# Design review: an antibody Fv against a phosphopantetheine attachment site protein

The starting design was an antibody Fv set against a largely helical face of a phosphopantetheine attachment site protein from Eubacteriales.

Target sequence: MEKQSIIDILTDVKDGIDYENEKNLIDDELLDSFDVVAIVGELDETFDIEITMDDMIPENFNSVDAICALVQKLQEA

Starting design: VH: QVQLVQSGAEVKKPGASVKVSCKASGYTFAIHFMHWVRQAPGQGLEWMGYILPAPGKTKYNEKFKGKATMTSDTSASTAYMELSSLRSDDTAVYYCARSAVFYGAFHYWGQGTTVTVSS VL: DIVMTQSPSTLSASVGDRVTITCKASQSVYSYLAWYQQKPGKAPKLLISDASKLQSGVPSRFSGSGSGTEFTLTISSLQPDDFATYFCQQTDLSPLTFGQGTKLEIK

Folding the sequences together gives this model.
């Protein structure tokens, strides 16, 4: 899927994080609730998907790879 | 202190509509899920759906699609639930309740709004 | 929909008793389970989240355990303030669902 587009979205919401290598974005509190809500809004719009409360678990947002997998899953639904 | 204050009791006739409000304070309203829960007289609790105010995202329990409409006014820190085409079996106490961005339990509840629909 | 079944529906007990309420899910909800206390005319109050996490301000005589499909709420030494109705709730998948409730009465 478009990993660089997702990194660009994340960076636009919150700069200064090594998204390529980070695996604990939520668990290490690198992104707060404000960041996550903004990211979800941008992902929904950019990829024409609907992220629901059921999807909003730390396992889906702890890394760029996890976010990519979530986006791909929701595009195929 | 987190506080959810709901609008007062309503008595309606069948076919009418009602709009219940839930005014939030003590937290950032826009970035927390607000849920609506129904409790019919002498019965258990039934989840109706949620709104996430900032993006305006909603999800409804299928049972209440077409019956309930959930909205919010972020500038007033207030969530709303409108019930349409009321029937006598819509008689219940309706609660608002807040959960965190990441999936969790309902830590804060409004005091409840009694809606009575009598034919 | 995930069906949550509580037992017993009514429980009579005396002050000082240890009581246990069970909640069974129709499919695994992992540890995504909450317990609430509700007194007549009042909103529910969260006691336990994530199956076993005691909420701030809730007395330590309350505890929760379990995972998957079977969960318990335990009150180690019943106090007068504990007579109420208790609900479990799965918080795993929409629609979120509650157990039917357990009314805890004084014997």
């Amino acid at each position: 899927m478009e990993k660089q587009s997702i990194i660009d979205i994340l960076t636009d919401v919150k700069d200064g994080i090594d998204y390529e290598n980070e695996k604990n974005l939520i668990d290490d509190e690198l992104l707060d609730s404000f960041d996550v809500v903004a990211i979800v809004g941008e992902l929904d719009e950019t990829f024409d998907i609907e992220i629901t409360m059921d999807d909003m678990i730390p396992e889906n947002f702890n890394s760029v790879d996890a976010i990519c997998a979530l986006v791909q899953k929701l595009q195929e639904a | 202190q987190v506080q959810l204050v709901q609008s007062g009791a309503e008595v309606k006739k069948p076919g009418a509509s009602v709009k219940v409000s839930c005014k939030a304070s003590g937290y950032t309203f826009a970035i927390h899920f607000m849920h609506w829960v129904r409790q019919a007289p002498g019965q258990g609790l039934e989840w109706m759906g949620y709104i996430l105010p900032a993006p305006g995202k909603t999800k409804y329990n299928e049972k209440f699609k077409g019956k309930a409409t959930m909205t919010s006014d972020t500038s007033a820190s207030t969530a709303y639930m409108e019930l349409s085409s009321l029937r006598s079996d819509d008689t219940a106490v309706y609660y608002c309740a807040r959960s965190a961005v990441f999936y969790g339990a309902f830590h804060y509840w409004g005091q409840g709004t009694t809606v009575t629909v009598s034919s | 929909d995930i069906v949550m079944t509580q037992s017993p529906s009514t429980l009579s007990a005396s002050v000082g008793d240890r009581v246990t309420i069970t909640c069974k899910a129709s499919q695994s909800v992992y540890s995504y389970l909450a317990w609430y206390q509700q007194k007549p005319g009042k909103a529910p109050k969260l006691l336990i989240s994530d199956a076993s996490k005691l909420q701030s301000g809730v007395p330590s005589r309350f505890s929760g355990s379990g995972s998957g499909t079977e969960f318990t709420l335990t009150i180690s030494s019943l106090q007068p303030d504990d007579f109420a109705t208790y609900f479990c709730q799965q918080t795993d998948l929409s629609p979120l669902t509650f157990g039917q409730g357990t009314k805890l009465e004084i014997k």

Numbering is sequential along each chain, not by an antibody scheme. All structures and changes in binding were predicted computationally, and none was measured.

Heavy-chain I31, L52 and P55 gathered around target V37, while heavy-chain F102 sat in a hydrophobic patch nearby. Target M53 was surrounded by heavy-chain F33, H35 and Y50 and light-chain L96. Among the polar contacts, heavy-chain K57 formed a salt bridge with target D44, and light-chain S94 hydrogen-bonded to target D54.

## 1. Heavy-chain F102L

The CDR-H3 phenylalanine lay against target I26, V36, M56, I57, P58 and F61. With leucine there, predicted affinity was far lower than for the starting design. The variant could not be placed reliably on the target. Leucine is hydrophobic but smaller, so the interface as it then stood may have depended on the ring's broader surface.

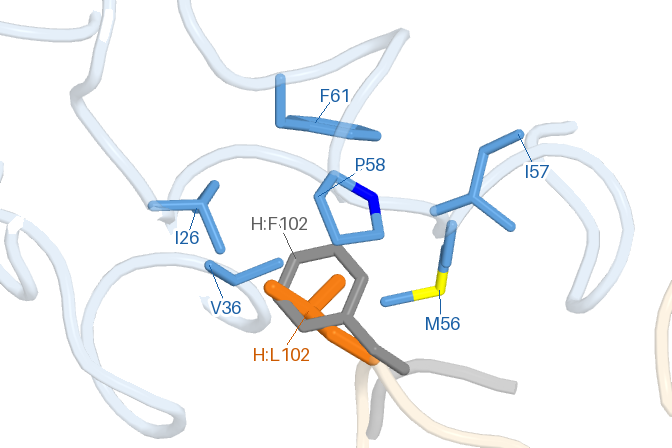
Heavy-chain F102L, with the old side chain in gray, the new one in orange and target I26, V36, M56, I57, P58 and F61 in blue. Only one of the repeated predictions is pictured each time, with dashes for its possible hydrogen bonds; the description keeps to bonds found in a majority of the models.

## 2. Heavy-chain Y50I

In CDR-H2, the tyrosine rested on target M53 and hydrogen-bonded to its backbone. Swapping it for isoleucine lowered predicted affinity.

Isoleucine still touched target M53 but had no hydroxyl for the bond, and the pose shifted. Heavy-chain H35 lost target M53, heavy-chain K57 traded target V40 for M53, and heavy-chain K59 moved from target T52 to M53 and D54. The tyrosine probably helped fix the Fv's orientation.

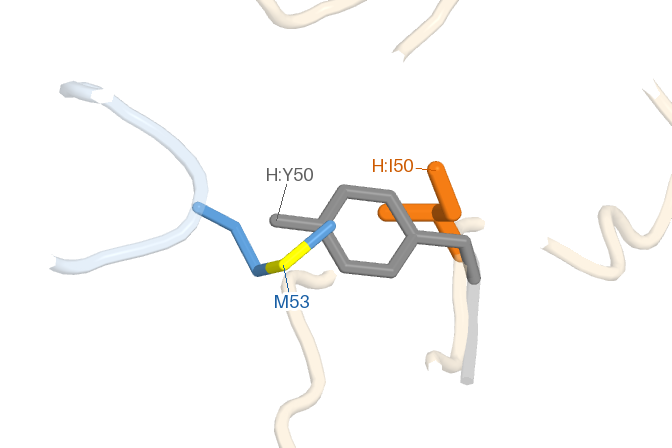
Heavy-chain Y50I beside target M53, with the old binder superimposed on the new pose.

## 3. Light-chain S94D

This CDR-L3 serine hydrogen-bonded to target D54 through both backbone and side chain. Predicted affinity was much lower with aspartate. The backbone bond survived and the new side chain touched target D54, but the side-chain bond was gone. Replacing a donor with a negative charge beside another carboxylate likely turned attraction into repulsion.

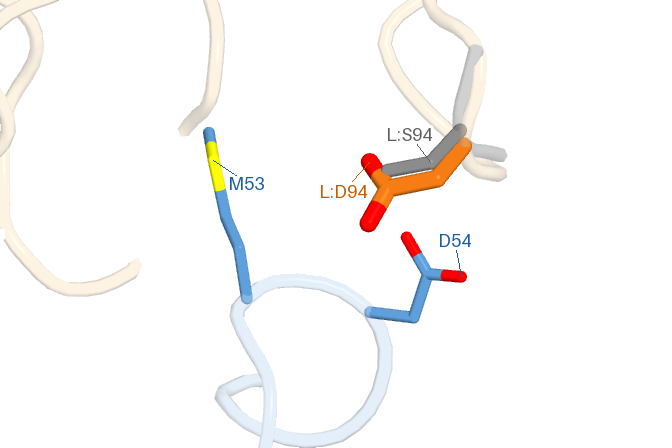
Light-chain S94D with target M53 and D54.

## 4. Heavy-chain I31T + Y50L + T58N + F102W

Heavy-chain I31 contacted target S33, F34 and V37, and heavy-chain T58 grazed target E50. Heavy-chain Y50 held target M53, and heavy-chain F102 occupied the hydrophobic patch. Together the swaps gave far lower predicted affinity, so the starting design remained the running best.

No dependable pose emerged. Losing the tyrosine hydroxyl or crowding the patch with tryptophan could have contributed, but no single swap can be blamed.

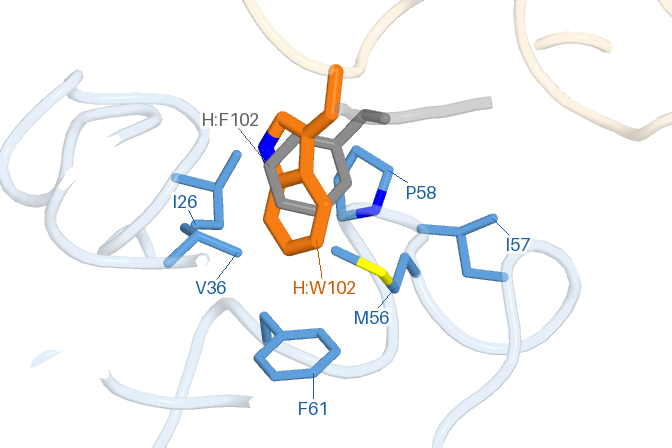
Heavy-chain F102W among target I26, V36, M56, I57, P58 and F61.

## 5. Heavy-chain V101I

The valine in CDR-H3 only brushed target S33, V36, V37 and M56. Isoleucine brought higher predicted affinity, and this variant became the running best.

The longer side chain settled against target V37 and M56, and heavy-chain K59 gained a salt bridge to target D54. The extra carbon may have firmed up a loosely packed interface, though the new salt bridge could also have helped.

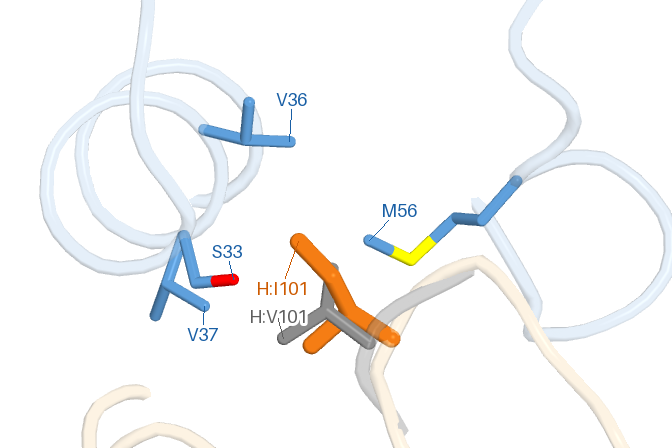
Heavy-chain V101I with target S33, V36, V37 and M56.

## 6. Heavy-chain P55L

The CDR-H2 proline touched only target V37. Predicted affinity was higher with leucine, which was carried forward alongside heavy-chain I101.

Leucine kept that contact and extended along the helix to target V40 and G41. Glycine leaves a shallow hollow on a helix, and covering it with a nonpolar side chain is a plausible source of the gain.

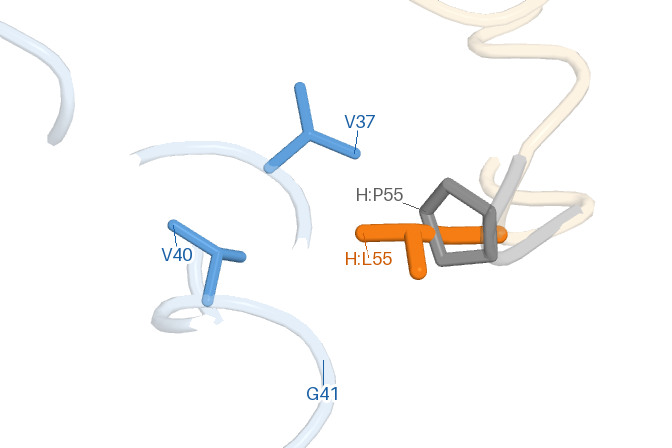
Heavy-chain P55L with target V37, V40 and G41.

## 7. Heavy-chain I101V

This swap restored valine where isoleucine had been contacting target V37 and M56. Predicted affinity was about the same, and the running best kept isoleucine.

Valine lay against target S33 and V36 instead. The advantage of isoleucine seems to have depended on context, perhaps mattering less once heavy-chain L55 also held the helix.

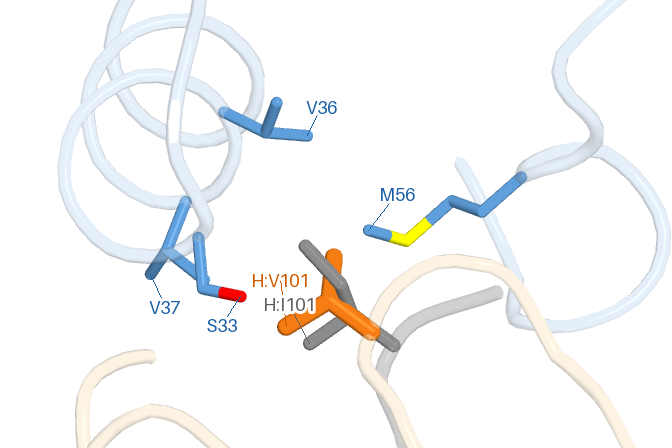
Heavy-chain I101V with target S33, V36, V37 and M56.

## 8. Heavy-chain F102L

The phenylalanine still met target I26, V36, M56, I57, P58 and F61, now in a design carrying heavy-chain L55 and I101. Leucine left predicted affinity essentially unchanged, and the running best stood.

It reached all the same target residues as the ring. The contrast with variant 1 suggests that better packing elsewhere had made the smaller side chain sufficient. A swap's cost in one background need not carry over to another.

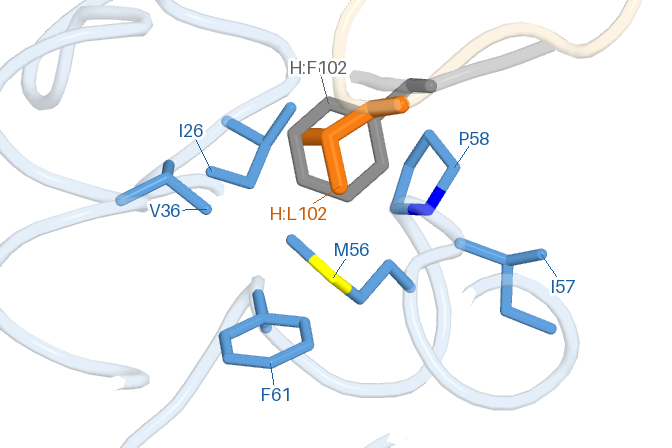
Heavy-chain F102L among target I26, V36, M56, I57, P58 and F61.

## 9. Heavy-chain T58I + F102L + light-chain Y32F + S94T

Heavy-chain T58 skimmed target E50, and heavy-chain F102 filled the hydrophobic patch. Light-chain Y32 made glancing contact with target I57 and E59, while light-chain S94 bonded to target D54. The combination had higher predicted affinity, and all four swaps entered the running best.

Light-chain F32 rested on target I57, and light-chain T94 preserved the hydrogen bonds to target D54 while adding packing against it. Heavy-chain L102 retained the patch, and heavy-chain I58 had no consistent target contact. The added light-chain packing is a reasonable explanation, but only heavy-chain F102L had been tested alone in this background, with no clear effect.

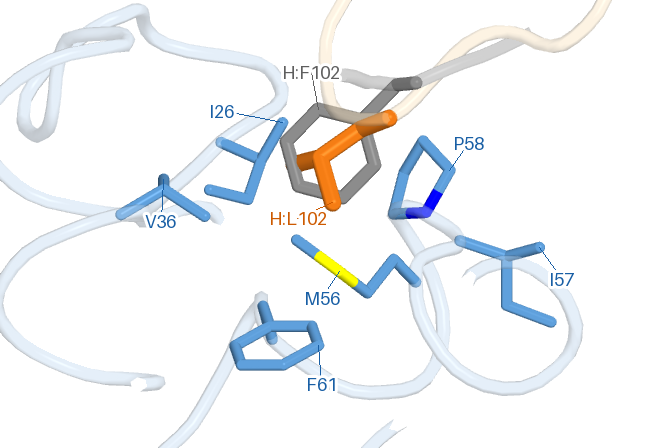
Heavy-chain F102L with target I26, V36, M56, I57, P58 and F61.

## 10. Heavy-chain T28Q + K57I + I101E + light-chain T94H

Heavy-chain T28 had no regular partner, whereas heavy-chain K57 paired with target D44 and bonded to the backbone of target I51. Heavy-chain I101 now contacted target S33, V36, V37 and M56, and light-chain T94 held target D54. Predicted affinity came out far lower than for the running best.

The pose was too uncertain to read. Likely liabilities include the removal of lysine's charge, a carboxylate facing mostly nonpolar residues and a bulky ring beside target D54, but their effects cannot be separated.

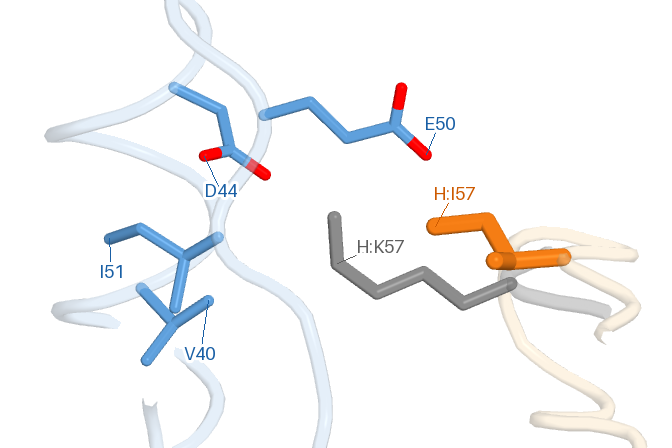
Heavy-chain K57I with target V40, D44, E50 and I51, the variant superimposed on the earlier design's pose.

## 11. Heavy-chain I31L + F33Y + H35F + L55Y

Heavy-chain I31 and L55 lay along the target helix from S33 to G41. Heavy-chain F33 touched target M53 and M56, and heavy-chain H35 also met target M53. These swaps made predicted affinity much lower and were not kept.

There was no trustworthy pose to inspect. Three of the swaps added bulk at existing contacts, so crowding is possible, though unproven for any one position.

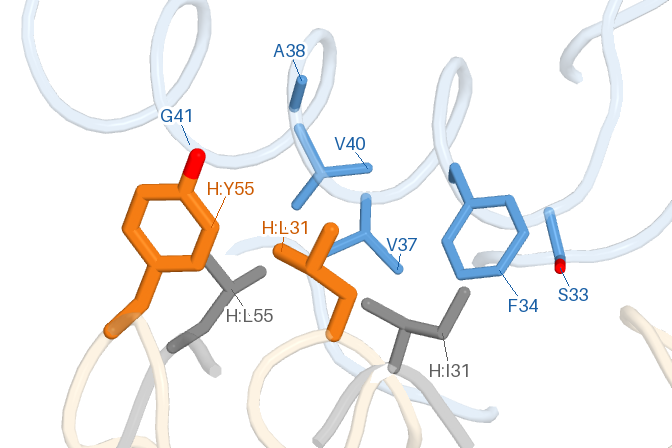
Heavy-chain L55Y and I31L with target S33, F34, V37, A38, V40 and G41.

## 12. Heavy-chain Y50L

The tyrosine still lay against target M53 and bonded to its backbone. With leucine as the only change, predicted affinity was far lower. Like isoleucine in variant 2, leucine kept the packing and lost the bond. Hydrophobic contact alone appears insufficient here, although neither swap distinguishes the hydroxyl's value from the ring's.

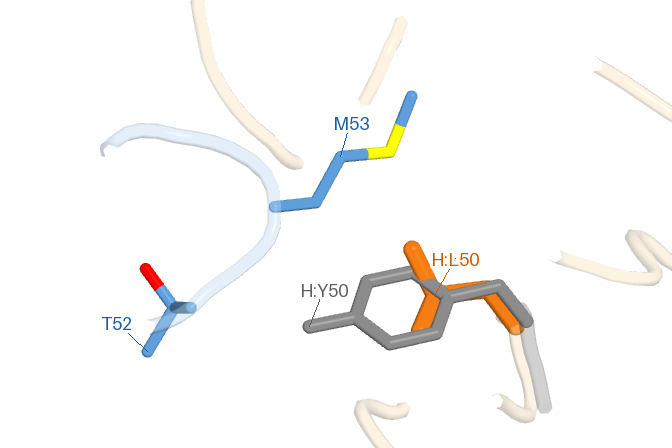
Heavy-chain Y50L with target T52 and M53.

## 13. Light-chain D92E

This CDR-L3 aspartate sat just within reach of target D54. Glutamate made little difference to predicted affinity and was not adopted. Its contact was equally faint, suggesting that extra length found nothing useful at this edge.

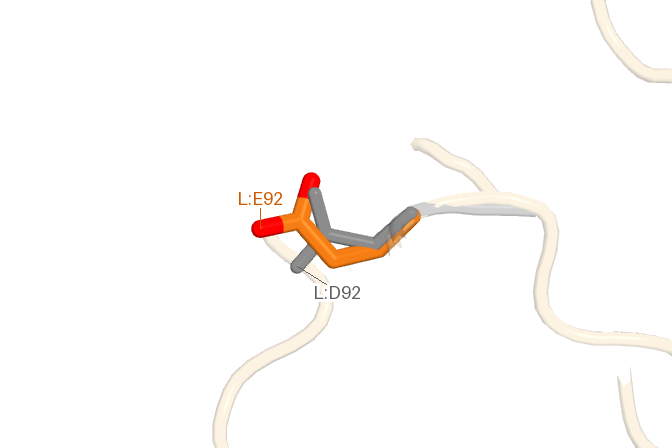
Light-chain D92E, with no target residue near enough to be drawn.

## 14. Light-chain D92S

The same aspartate, at the fringe of target D54, was swapped for uncharged serine. Predicted affinity stayed about level, leaving the running best in place. Serine also only grazed target D54. Unlike the aspartate in variant 3, light-chain D92 was probably too peripheral for its charge to matter.

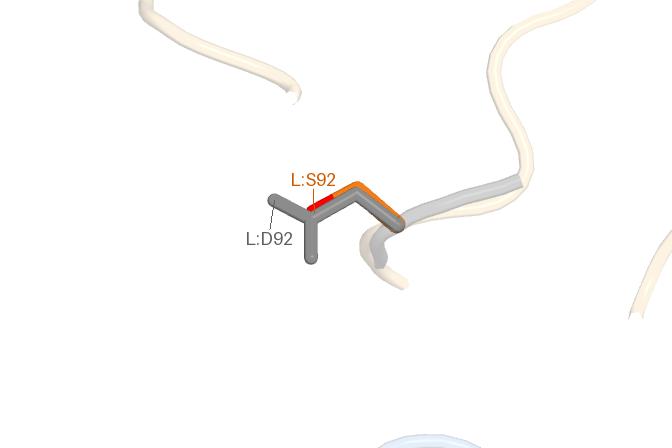
Light-chain D92S, with no target residue within drawing range.

## 15. Heavy-chain T28Q

The CDR-H1 threonine made no lasting contact with the target. Predicted affinity was similar with glutamine, so threonine stayed. The longer side chain just reached target F34, apparently too lightly to count. This makes the swap an unlikely sole cause of the loss in variant 10.

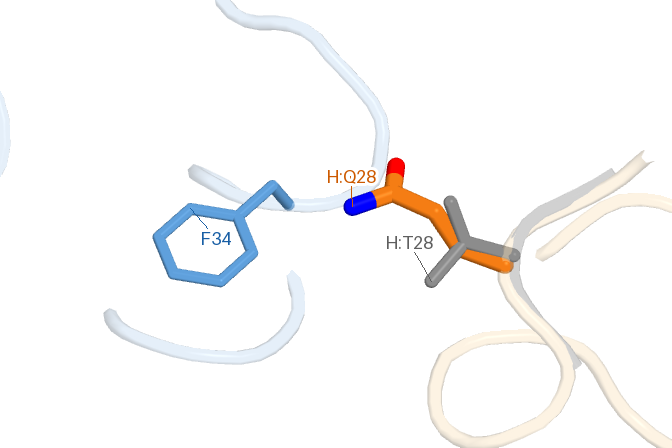
Heavy-chain T28Q with target F34.

## 16. Light-chain T94Y

Threonine nestled against target D54 and bonded to it through backbone and side chain. Tyrosine gave far lower predicted affinity.

It contacted target M53 and D54 and hydrogen-bonded to their backbones, but the original bonding pattern disappeared. Light-chain L93 also lost target D54, and light-chain L96 lost target M53. The large ring probably disrupted the loop's close fit, costing more than its new contacts returned.

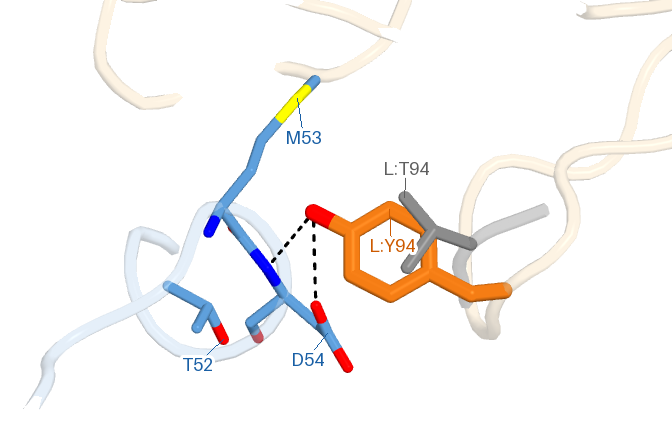
Light-chain T94Y with target T52, M53 and D54.

## The final design and what this target wants

The best design overall was variant 9, carrying heavy-chain P55L + T58I + V101I + F102L and light-chain Y32F + S94T. Its predicted affinity was far higher than the starting design's. Its interface was modelled with confidence and also placed heavy-chain Y103 against target P58.

Final design: VH: QVQLVQSGAEVKKPGASVKVSCKASGYTFAIHFMHWVRQAPGQGLEWMGYILPALGKIKYNEKFKGKATMTSDTSASTAYMELSSLRSDDTAVYYCARSAILYGAFHYWGQGTTVTVSS VL: DIVMTQSPSTLSASVGDRVTITCKASQSVYSFLAWYQQKPGKAPKLLISDASKLQSGVPSRFSGSGSGTEFTLTISSLQPDDFATYFCQQTDLTPLTFGQGTKLEIK

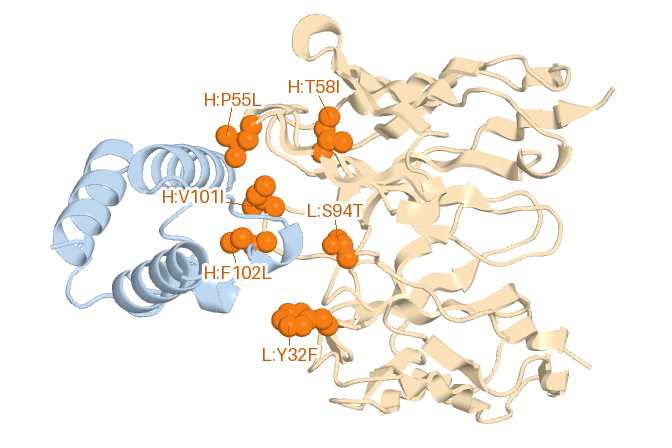
The whole final complex, with the target in pale blue, the binder in pale orange and side chains that differ from the start as orange spheres.

The predictions favor broad hydrophobic coverage of the target helix around V37, supplied by heavy-chain I31, L55 and I101, with valine tolerated at 101 once L55 was present. The adjoining patch calls for a nonpolar residue at heavy-chain 102, where leucine matched phenylalanine only after the helix packing improved. Light-chain F32 extended this coverage at target I57, while heavy-chain F33 and H35 and light-chain L96 enclosed target M53.

They also favor precise polar anchors: tyrosine at heavy-chain 50 for the backbone of target M53, and a small hydroxyl-bearing side chain at light-chain 94 for target D54. Heavy-chain K57 looks worth keeping opposite target D44, though it was never changed alone. Heavy-chain 28 and light-chain 92 were indifferent to the single swaps tried. The predictions argue against aliphatic replacements at heavy-chain 50 and against negative charge or bulk at light-chain 94. More tentatively, they discourage charge at heavy-chain 101 and enlarging several packed residues at once.